# Mutating a nanobody against an Immutovirus tail fiber protein

Target, the Immutovirus tail fiber protein: MNPLDDFKLHIERLDSPGVSAIEITPSNSTPLVKVSRAIYIGGSGDLVVEMLGGQTPITFVGVSAGCVLPIRVTKVLESTSATNLVALY

Starting nanobody binder, numbered sequentially along the chain: QVQLQESGGGLVQPGGSLRLSCAASGSVPGINDIGWYRQTPGNQRELVATIILQQLMGYADSLKGRFTISRENAENTVYLQMNSLKPEDTAIYYCKYLKWISFSKEEDYWGQGTQVTVSS

Modelled complex:
């Protein structure tokens, strides 16, 4: 189930304090504090990440501002040109 | 309920090109993530290219510019165009389809794989 499904269940989840969001500063050396469930993009550009279980960085090309990417990310690399990034849990 | 059939692999010389196809059949939902992975002996499958949210392309950074993923919705087919092939691209290439079942539940579907061999 994602946040667009079952309004009743999503409303109950929004009432609970379990949803977390943490601003990301891209770093080649410092991973995210937790593996993400999604990444919010505030400013458009390329997003370069290490994915959960991946061995090489992945570049998502031309991600639009306002987009929420449902990806499991361990690190956001400094070559990222997209801005105002937020990890969602 | 989703079956994936890869095709287009084979033997090619260095510098050559191949186009892999992945046809999906069965109960194919409207929103799914599709990707290509490759595997060499003794190693894990690694992501080569993916389409998420129906239109956003992601690529292994080291392969960007040589490989292009694309999709044809009318036939439920995803392609991987591989150009400027090198011996290190030799691997079994698999397509993977991620089907969203519910908010917290997803199912992975894998094809059988197609061998790509780059050798003179």
């Amino acid at each position: 189930m994602n946040p667009l499904d079952d309004f009743k269940l999503h409303i109950e989840r929004l009432d609970s304090p379990g949803v977390s969001a943490i601003e990301i500063t891209p770093s080649n050396s410092t991973p995210l504090v937790k593996v993400s469930r999604a990444i919010y993009i505030g400013g458009s550009g390329d997003l370069v990440v290490e994915m959960l279980g991946g061995q090489t960085p992945i570049t998502f090309v031309g991600v639009s501002a306002g987009c929420v990417l449902p990806i499991r990310v361990t690190k956001v690399l400094e070559s990222t040109s997209a801005t105002n990034l937020v990890a969602l849990y | 309920q989703v079956q994936l059939q890869e095709s287009g692999g084979g033997l090619v010389q260095p510098g050559g090109s191949l186009r892999l196809s992945c046809a999906a059949s069965g109960s194919v939902p409207g929103i799914n993530d599709i990707g290509w992975y490759r595997q060499t002996p003794g190693n894990q499958r690694e992501l080569v290219a993916t389409i998420i949210l129906q239109q956003l392309m992601g690529y292994a950074d080291s392969l960007k510019g040589r490989f292009t993923i694309s999709r044809e919705n009318a036939e439920n087919t995803v392609y991987l165009q591989m150009n400027s092939l090198k011996p290190e691209d030799t691997a079994i290439y698999y397509c993977k389809y991620l089907k969203w079942i519910s908010f917290s539940k997803e199912e992975d579907y894998w094809g059988q794989g197609t061998q790509v061999t780059v050798s003179s």

Nothing was measured at the bench; all structures and effects on binding were computed predictions.

## Round 1: leucine in place of Gly58

For leucine at binder position 58, the predicted binding verdict was strongly unfavorable. This CDR2 glycine had grazed target Ile58, Thr59 and Phe60, and the variant could not be placed reliably. A branched side chain probably lacked room so near the target strand. Glycine was kept.

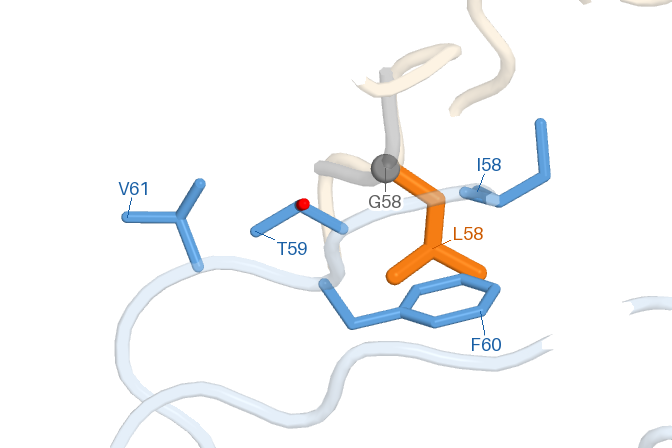
Leucine (orange) in place of Gly58 (gray), overlaid on the parent's pose beside target Ile58, Thr59, Phe60 and Val61 (blue). Throughout, dashed lines are the polar contacts of just the one model drawn; the text follows the consensus of the predictions, so the two can differ.

## Round 2: lysine in place of Ser102

Owing to lysine at binder position 102, the modelled complex weakened greatly. The CDR3 serine had made no consistent target contact, yet the variant had no dependable pose. The contacts did not explain the loss, and serine stayed.

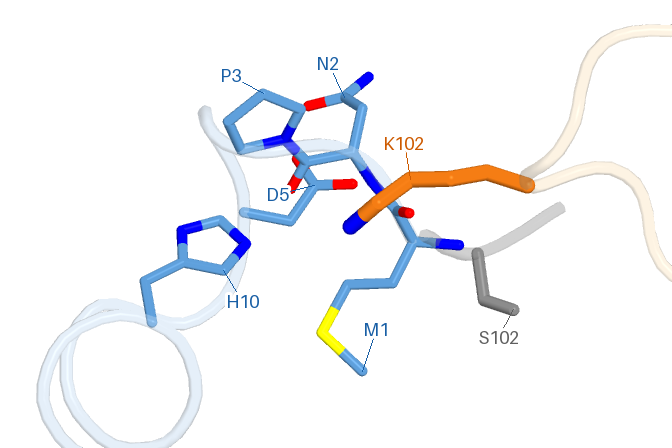
Lysine in place of Ser102, overlaid on the parent's pose near target Asn2, Pro3 and Asp5.

## Round 3: valine in place of Leu53

The model suggested that valine at binder position 53 left affinity lower than the parent's. Both side chains rested against target Pro70 from CDR2, but valine, one carbon shorter, may have filled the space less well. Leucine was retained.

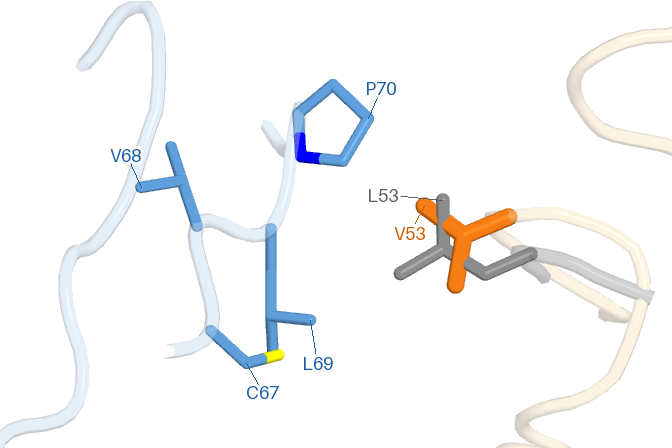
Valine in place of Leu53, with target Leu69 and Pro70.

## Round 4: tyrosine in place of Trp100

For tyrosine at binder position 100, the computed verdict was neutral. Like the CDR3 tryptophan, it lay against target Pro70, and it added a hydrogen bond to that residue's backbone. The bond may only have offset the smaller ring surface. The parent was unchanged.

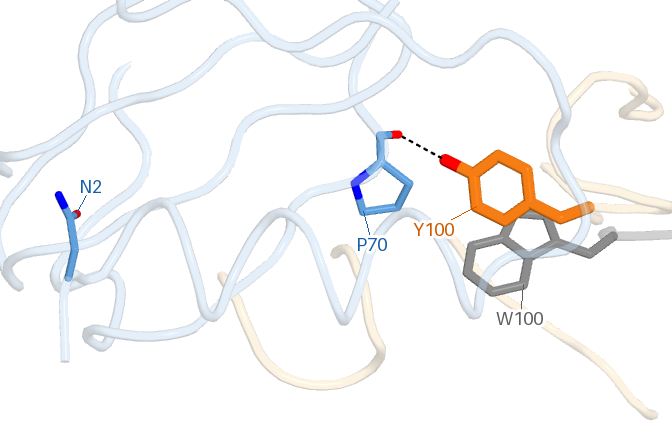
Tyrosine in place of Trp100, with target Asn2 and Pro70.

## Round 5: aspartate in place of Tyr59, leucine in place of Phe103

With aspartate at binder position 59 and leucine at 103, the predicted complex weakened sharply. Tyr59 in CDR2 had shared a backbone hydrogen bond with target Thr59 and leaned on target Val61, while Phe103 in CDR3 had brushed target His10 and Arg37. No reliable pose remained. Neither mutation could be blamed alone, and both were dropped.

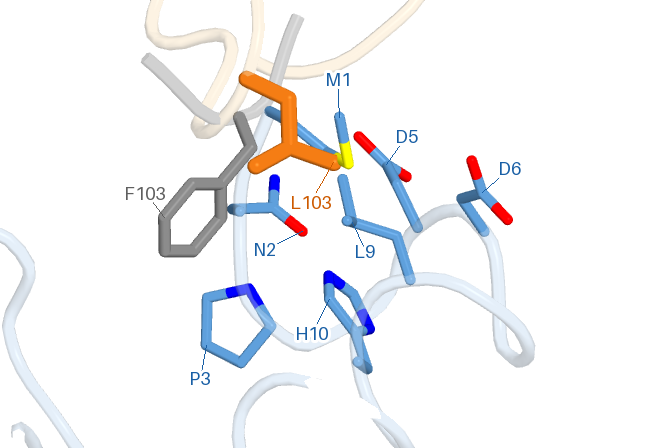
Leucine in place of Phe103, overlaid on the parent's pose near target Asp6, Leu9 and His10.

## Round 6: lysine in place of Met57, tyrosine in place of Ser104

The model suggested that lysine at binder position 57 and tyrosine at 104 left affinity higher than before. In CDR2, Met57 had formed a backbone hydrogen bond with target Val61, whereas Lys57 only skimmed that region. In CDR3, Ser104 had lacked a steady partner, and Tyr104 lightly touched target Gly18, Arg37 and Tyr89.

The clearer gains lay nearby: target Arg37 acquired a backbone hydrogen bond from binder Phe103 and a salt bridge with binder Glu106. CDR3 may have settled more favorably, though neither mutation could take sole credit. Both entered the new parent.

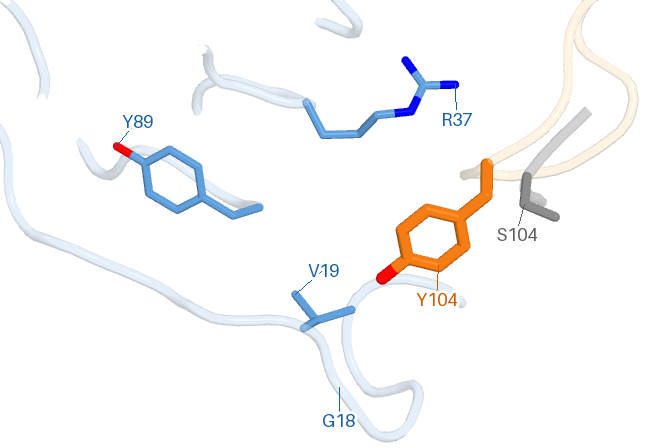
Tyrosine in place of Ser104 near target Gly18, Arg37 and Tyr89, with the old binder overlaid on the new pose.

## Round 7: tyrosine in place of Gly58

For tyrosine at binder position 58, the predicted verdict was strongly unfavorable. Glycine's light contact with target Ile58, Thr59 and Phe60 gave way to an uncertain pose. As with leucine, bulk probably held the two backbones apart. The parent stood.

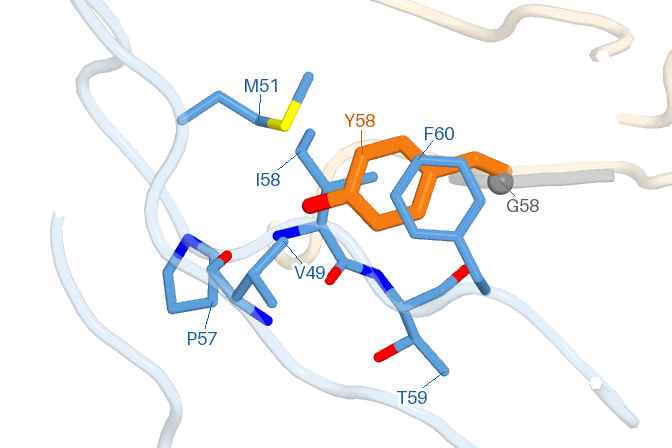
Tyrosine in place of Gly58, overlaid on the parent's pose near target Ile58, Thr59 and Phe60.

## Round 8: tyrosine in place of Trp100

With tyrosine at position 100 of the new parent, the modelled complex stayed about as strong as before. The ring preserved the packing against target Pro70 and again added a bond to its backbone. Binder Tyr104 settled against target Arg37, but binder Phe103 lost its hydrogen bond to that arginine. These changes apparently balanced, and tryptophan remained.

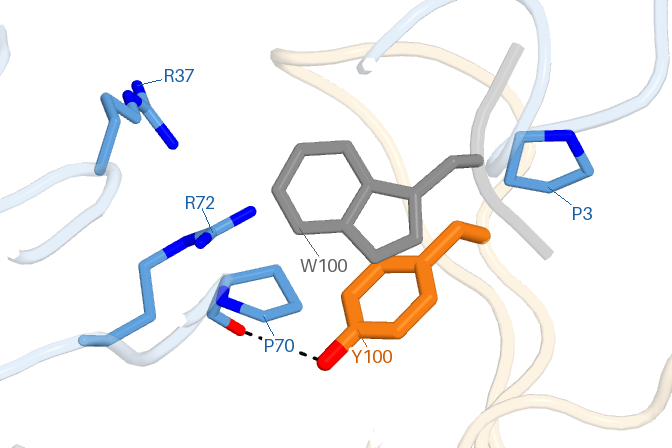
Tyrosine in place of Trp100, with target Pro3, Arg37 and Pro70.

## Round 9: aspartate in place of Tyr104

The model suggested that aspartate at binder position 104 left affinity roughly where it was. Tyrosine had only grazed target Arg37, whereas aspartate packed against it and formed a salt bridge. Binder Tyr59 also gained contact with target Val61. However, the arginine lost its bonds to binder Phe103 and Glu106, so one acidic partner seemed merely to replace another. Tyrosine was kept.

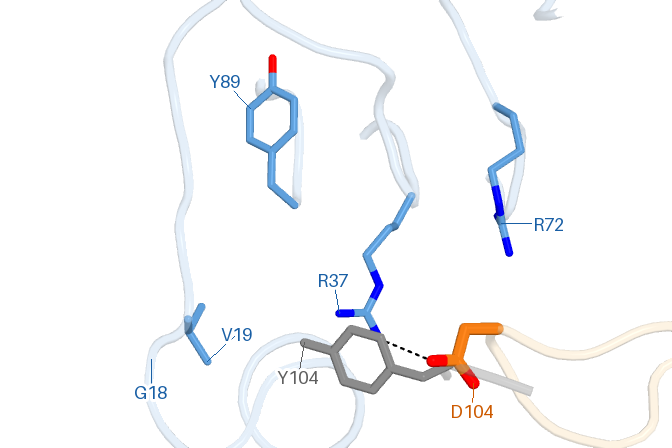
Aspartate in place of Tyr104, with target Arg37, Arg72 and Tyr89.

## Round 10: tyrosine in place of Leu56

For tyrosine at binder position 56, the predicted verdict was strongly favorable. The CDR2 leucine had packed against target Phe60, Val63 and Leu69. Tyrosine gave up Phe60, kept the other two, reached target Ser64 and Cys67, and hydrogen bonded to the serine. A ring tipped with a hydroxyl plausibly suited this nonpolar patch with a polar rim. The variant became the parent.

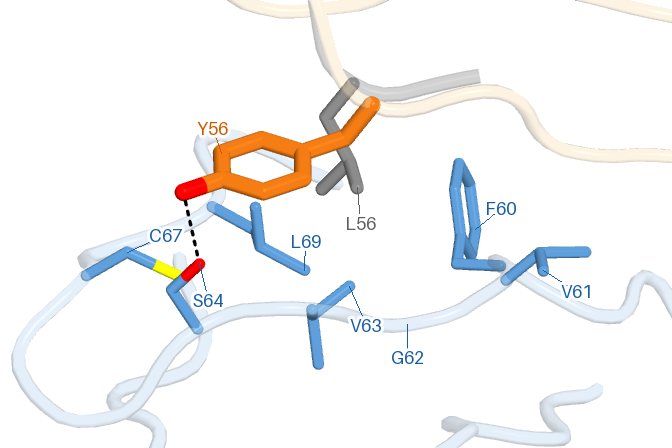
Tyrosine in place of Leu56, with target Phe60, Val63, Ser64, Cys67 and Leu69.

## Round 11: valine in place of Asp33, aspartate in place of Tyr104

Owing to valine at binder position 33 and aspartate at 104, the computed complex weakened. Position 33 in CDR1 scarcely reached target Pro70 either way. Asp104 again formed a salt bridge with target Arg37, while binder Phe103 lost its bond there, and binder Ile52 shifted from target Leu69 to Pro70. Aspartate alone had been neutral, casting suspicion on valine, but that was in a different parent. Neither was retained.

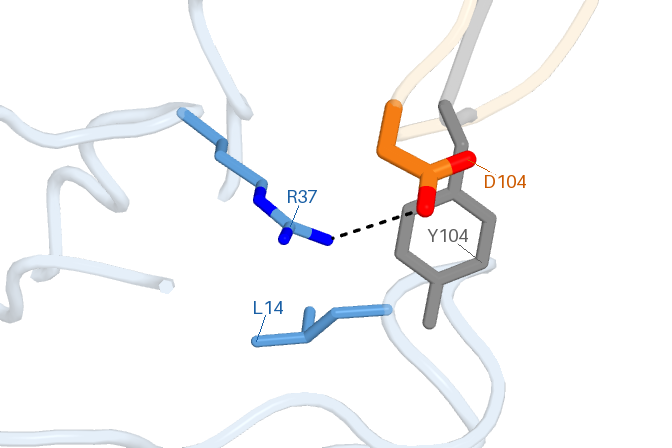
Aspartate in place of Tyr104, with target Leu14 and Arg37.

## Round 12: tryptophan in place of Tyr59

The model suggested that tryptophan at binder position 59 left affinity far lower. The backbone bond to target Thr59 survived, the larger ring met target Val61, and binder Tyr104 gained a hydrogen bond to the backbone of target Gly18. These contacts offered no reason for the decline. The mutation was discarded.

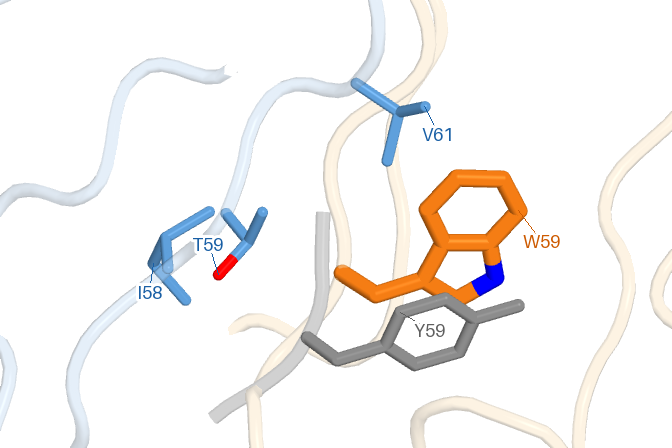
Tryptophan in place of Tyr59, with target Ile58, Thr59 and Val61.

## Round 13: histidine in place of Tyr56, threonine in place of Tyr104

For histidine at binder position 56 and threonine at 104, the computed verdict was strongly unfavorable. His56 still met target Val63, Cys67 and Leu69 but lost both packing and hydrogen bonding with Ser64. Thr104, like tyrosine, hardly touched target Arg37, and binder Ile52 gained target Pro70 and Ile71. Losing the serine was a plausible cause, although the mutations were not separated. The parent stood.

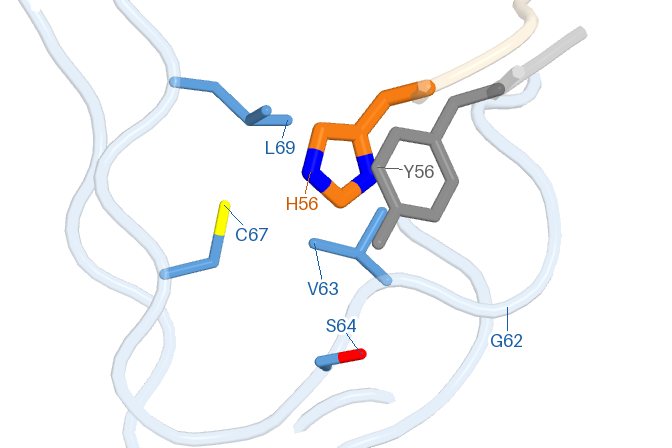
Histidine in place of Tyr56, with target Val63, Ser64, Cys67 and Leu69.

## Round 14: tyrosine in place of Gly58

Owing to tyrosine at position 58 of this parent, the predicted complex weakened severely. Glycine had fitted beside target Ile58, Thr59 and Phe60, but the variant again found no trustworthy pose. Binder Tyr56 evidently could not rescue it, and glycine stayed.

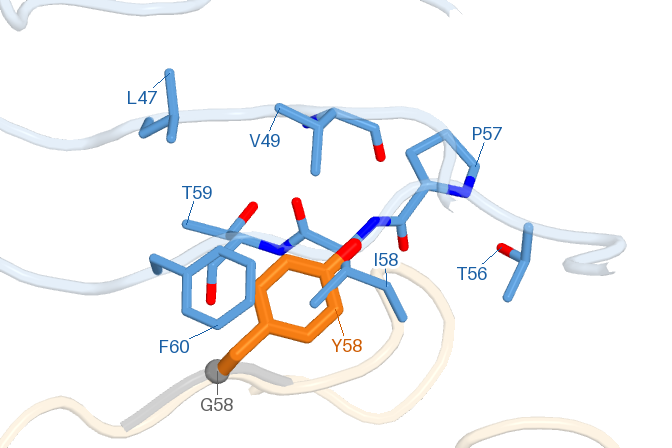
Tyrosine in place of Gly58, overlaid on the parent's pose near target Pro57, Ile58, Thr59 and Phe60.

## Round 15: glycine in place of Leu53, tyrosine in place of Trp100

The model suggested that glycine at binder position 53 and tyrosine at 100 lowered affinity. Leu53 had covered target Leu69 and Pro70, whereas glycine merely brushed target Leu4. Tyr100 maintained the ring contact with target Pro70. Binder Ile52 gained target Leu4 and Pro70, and binder Phe103 gained target Tyr89. Since Tyr100 had been neutral in earlier parents, the missing leucine was the likelier cause. Both mutations were dropped.

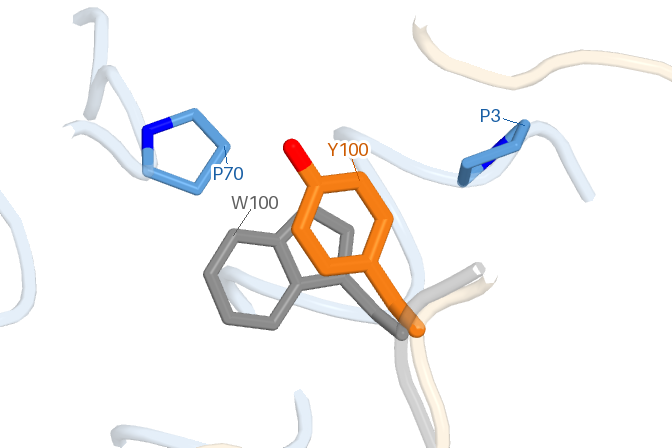
Tyrosine in place of Trp100 near target Pro3 and Pro70, with the old binder overlaid on the new pose.

## Round 16: methionine in place of Leu53

For methionine at binder position 53, the predicted verdict was neutral. It covered target Leu69 and Pro70 as leucine had, suggesting that a sufficiently long nonpolar chain served here. Binder Phe103 gained contact with target Tyr89, and binder Tyr104 packed against and hydrogen bonded to target His10, without evident benefit. Leucine remained.

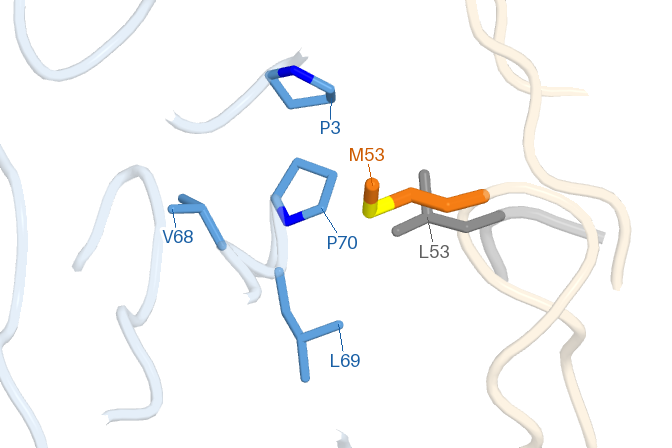
Methionine in place of Leu53, with target Leu69 and Pro70.

## Round 17: threonine in place of Tyr56, alanine in place of Gly58

With threonine at binder position 56 and alanine at 58, the modelled complex weakened. Thr56 touched target Phe60 and Leu69, giving up Val63, Ser64 and Cys67. Ala58 pressed against target Phe60, which glycine had only grazed. Binder Thr50 and Ile52 lost target Phe60 and Leu69 respectively, while binder Lys64 gained target Thr59. A methyl group at 58 thus allowed a pose, but its effect could not be separated from losing the ring at 56. Neither mutation was kept.

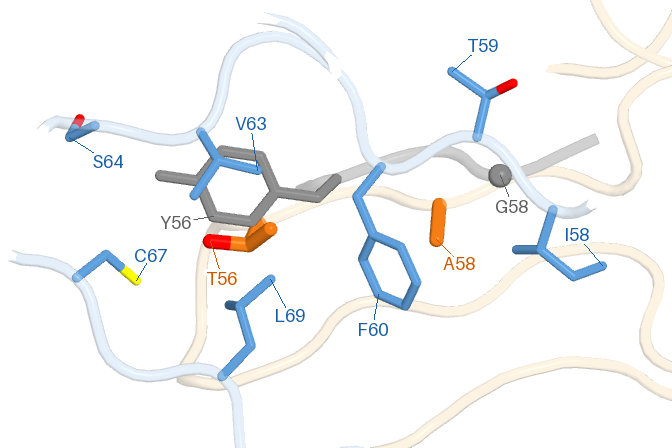
Threonine in place of Tyr56 and alanine in place of Gly58, with target Phe60, Val63, Ser64 and Leu69.

## Round 18: isoleucine in place of Lys57

The model suggested that isoleucine at binder position 57 left affinity lower. In this parent, Lys57 shared a backbone hydrogen bond with target Val61, and isoleucine preserved it, leaving the loss unexplained. Lysine stayed.

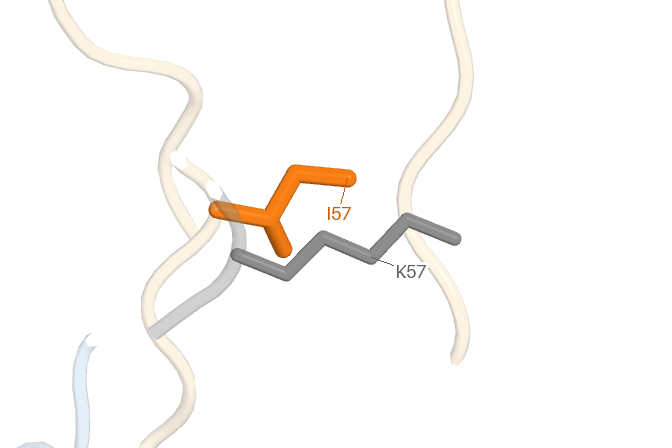
Isoleucine in place of Lys57, with no target residue near enough to draw.

## Round 19: tryptophan in place of both Lys57 and Tyr104

For tryptophan at binder positions 57 and 104, the computed verdict was strongly unfavorable. Trp57 kept the backbone bond to target Val61, and Trp104 turned a glancing contact into packing against target Arg37 and Tyr89. Binder Phe103 gained target Ile11 and Leu14, while binder Ile52 traded target Leu69 for Pro70. The contacts did not account for so large a loss, and the pair was rejected.

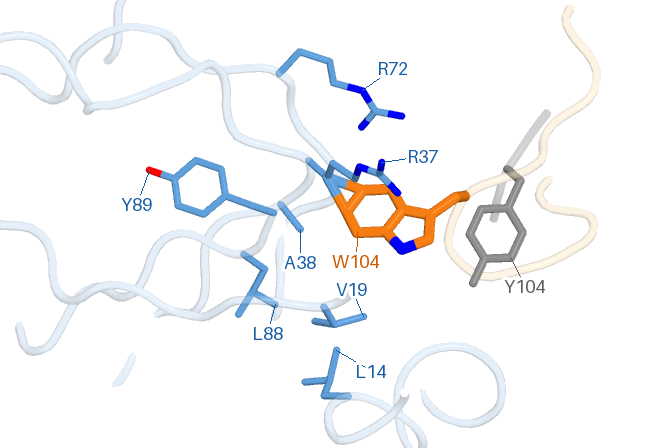
Tryptophan in place of Tyr104, with target Leu14, Arg37 and Tyr89.

## The final design and what the target favored

The best design was that of round 10, with tyrosine in place of Leu56, lysine in place of Met57 and tyrosine in place of Ser104. It was predicted to bind far better than the start, and its interface was modelled with confidence.

Final sequence: QVQLQESGGGLVQPGGSLRLSCAASGSVPGINDIGWYRQTPGNQRELVATIILQQYKGYADSLKGRFTISRENAENTVYLQMNSLKPEDTAIYYCKYLKWISFYKEEDYWGQGTQVTVSS

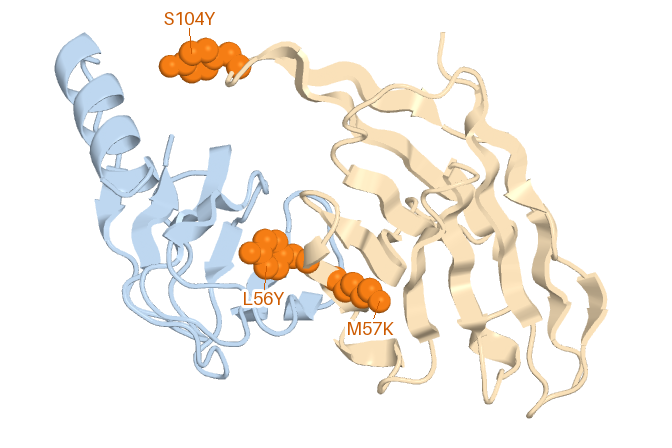
The final complex, with the target pale blue, the binder pale orange and its Tyr56, Lys57 and Tyr104 side chains as orange spheres.

The predictions favored a binder whose backbone ran closely along the target's, with binder Lys57, Tyr59 and Asp61 hydrogen bonded to target Val61, Thr59 and Pro57 respectively. Within that binder stretch they preferred glycine at 58, lysine over isoleucine at 57, and tyrosine over tryptophan at 59.

They also favored covering the adjacent nonpolar surface. Binder Leu47 met target Ile58, binder Thr50 and Ile52 met target Phe60, and leucine or methionine at binder position 53 covered target Leu69 and Pro70. Tyrosine at 56, combining ring packing with a hydrogen bond to target Ser64, gave the clearest single gain. In CDR3, either tryptophan or tyrosine at 100 suited target Pro70, while binder Phe103 engaged target Phe7 and Arg37.

The predictions argued against bulk at binder position 58, shorter side chains at 53, lysine at 102, and combinations that removed Tyr56. They gave no reason to pursue extra contacts for their own sake, since an added salt bridge or a larger ring often accompanied unchanged or weaker predicted binding.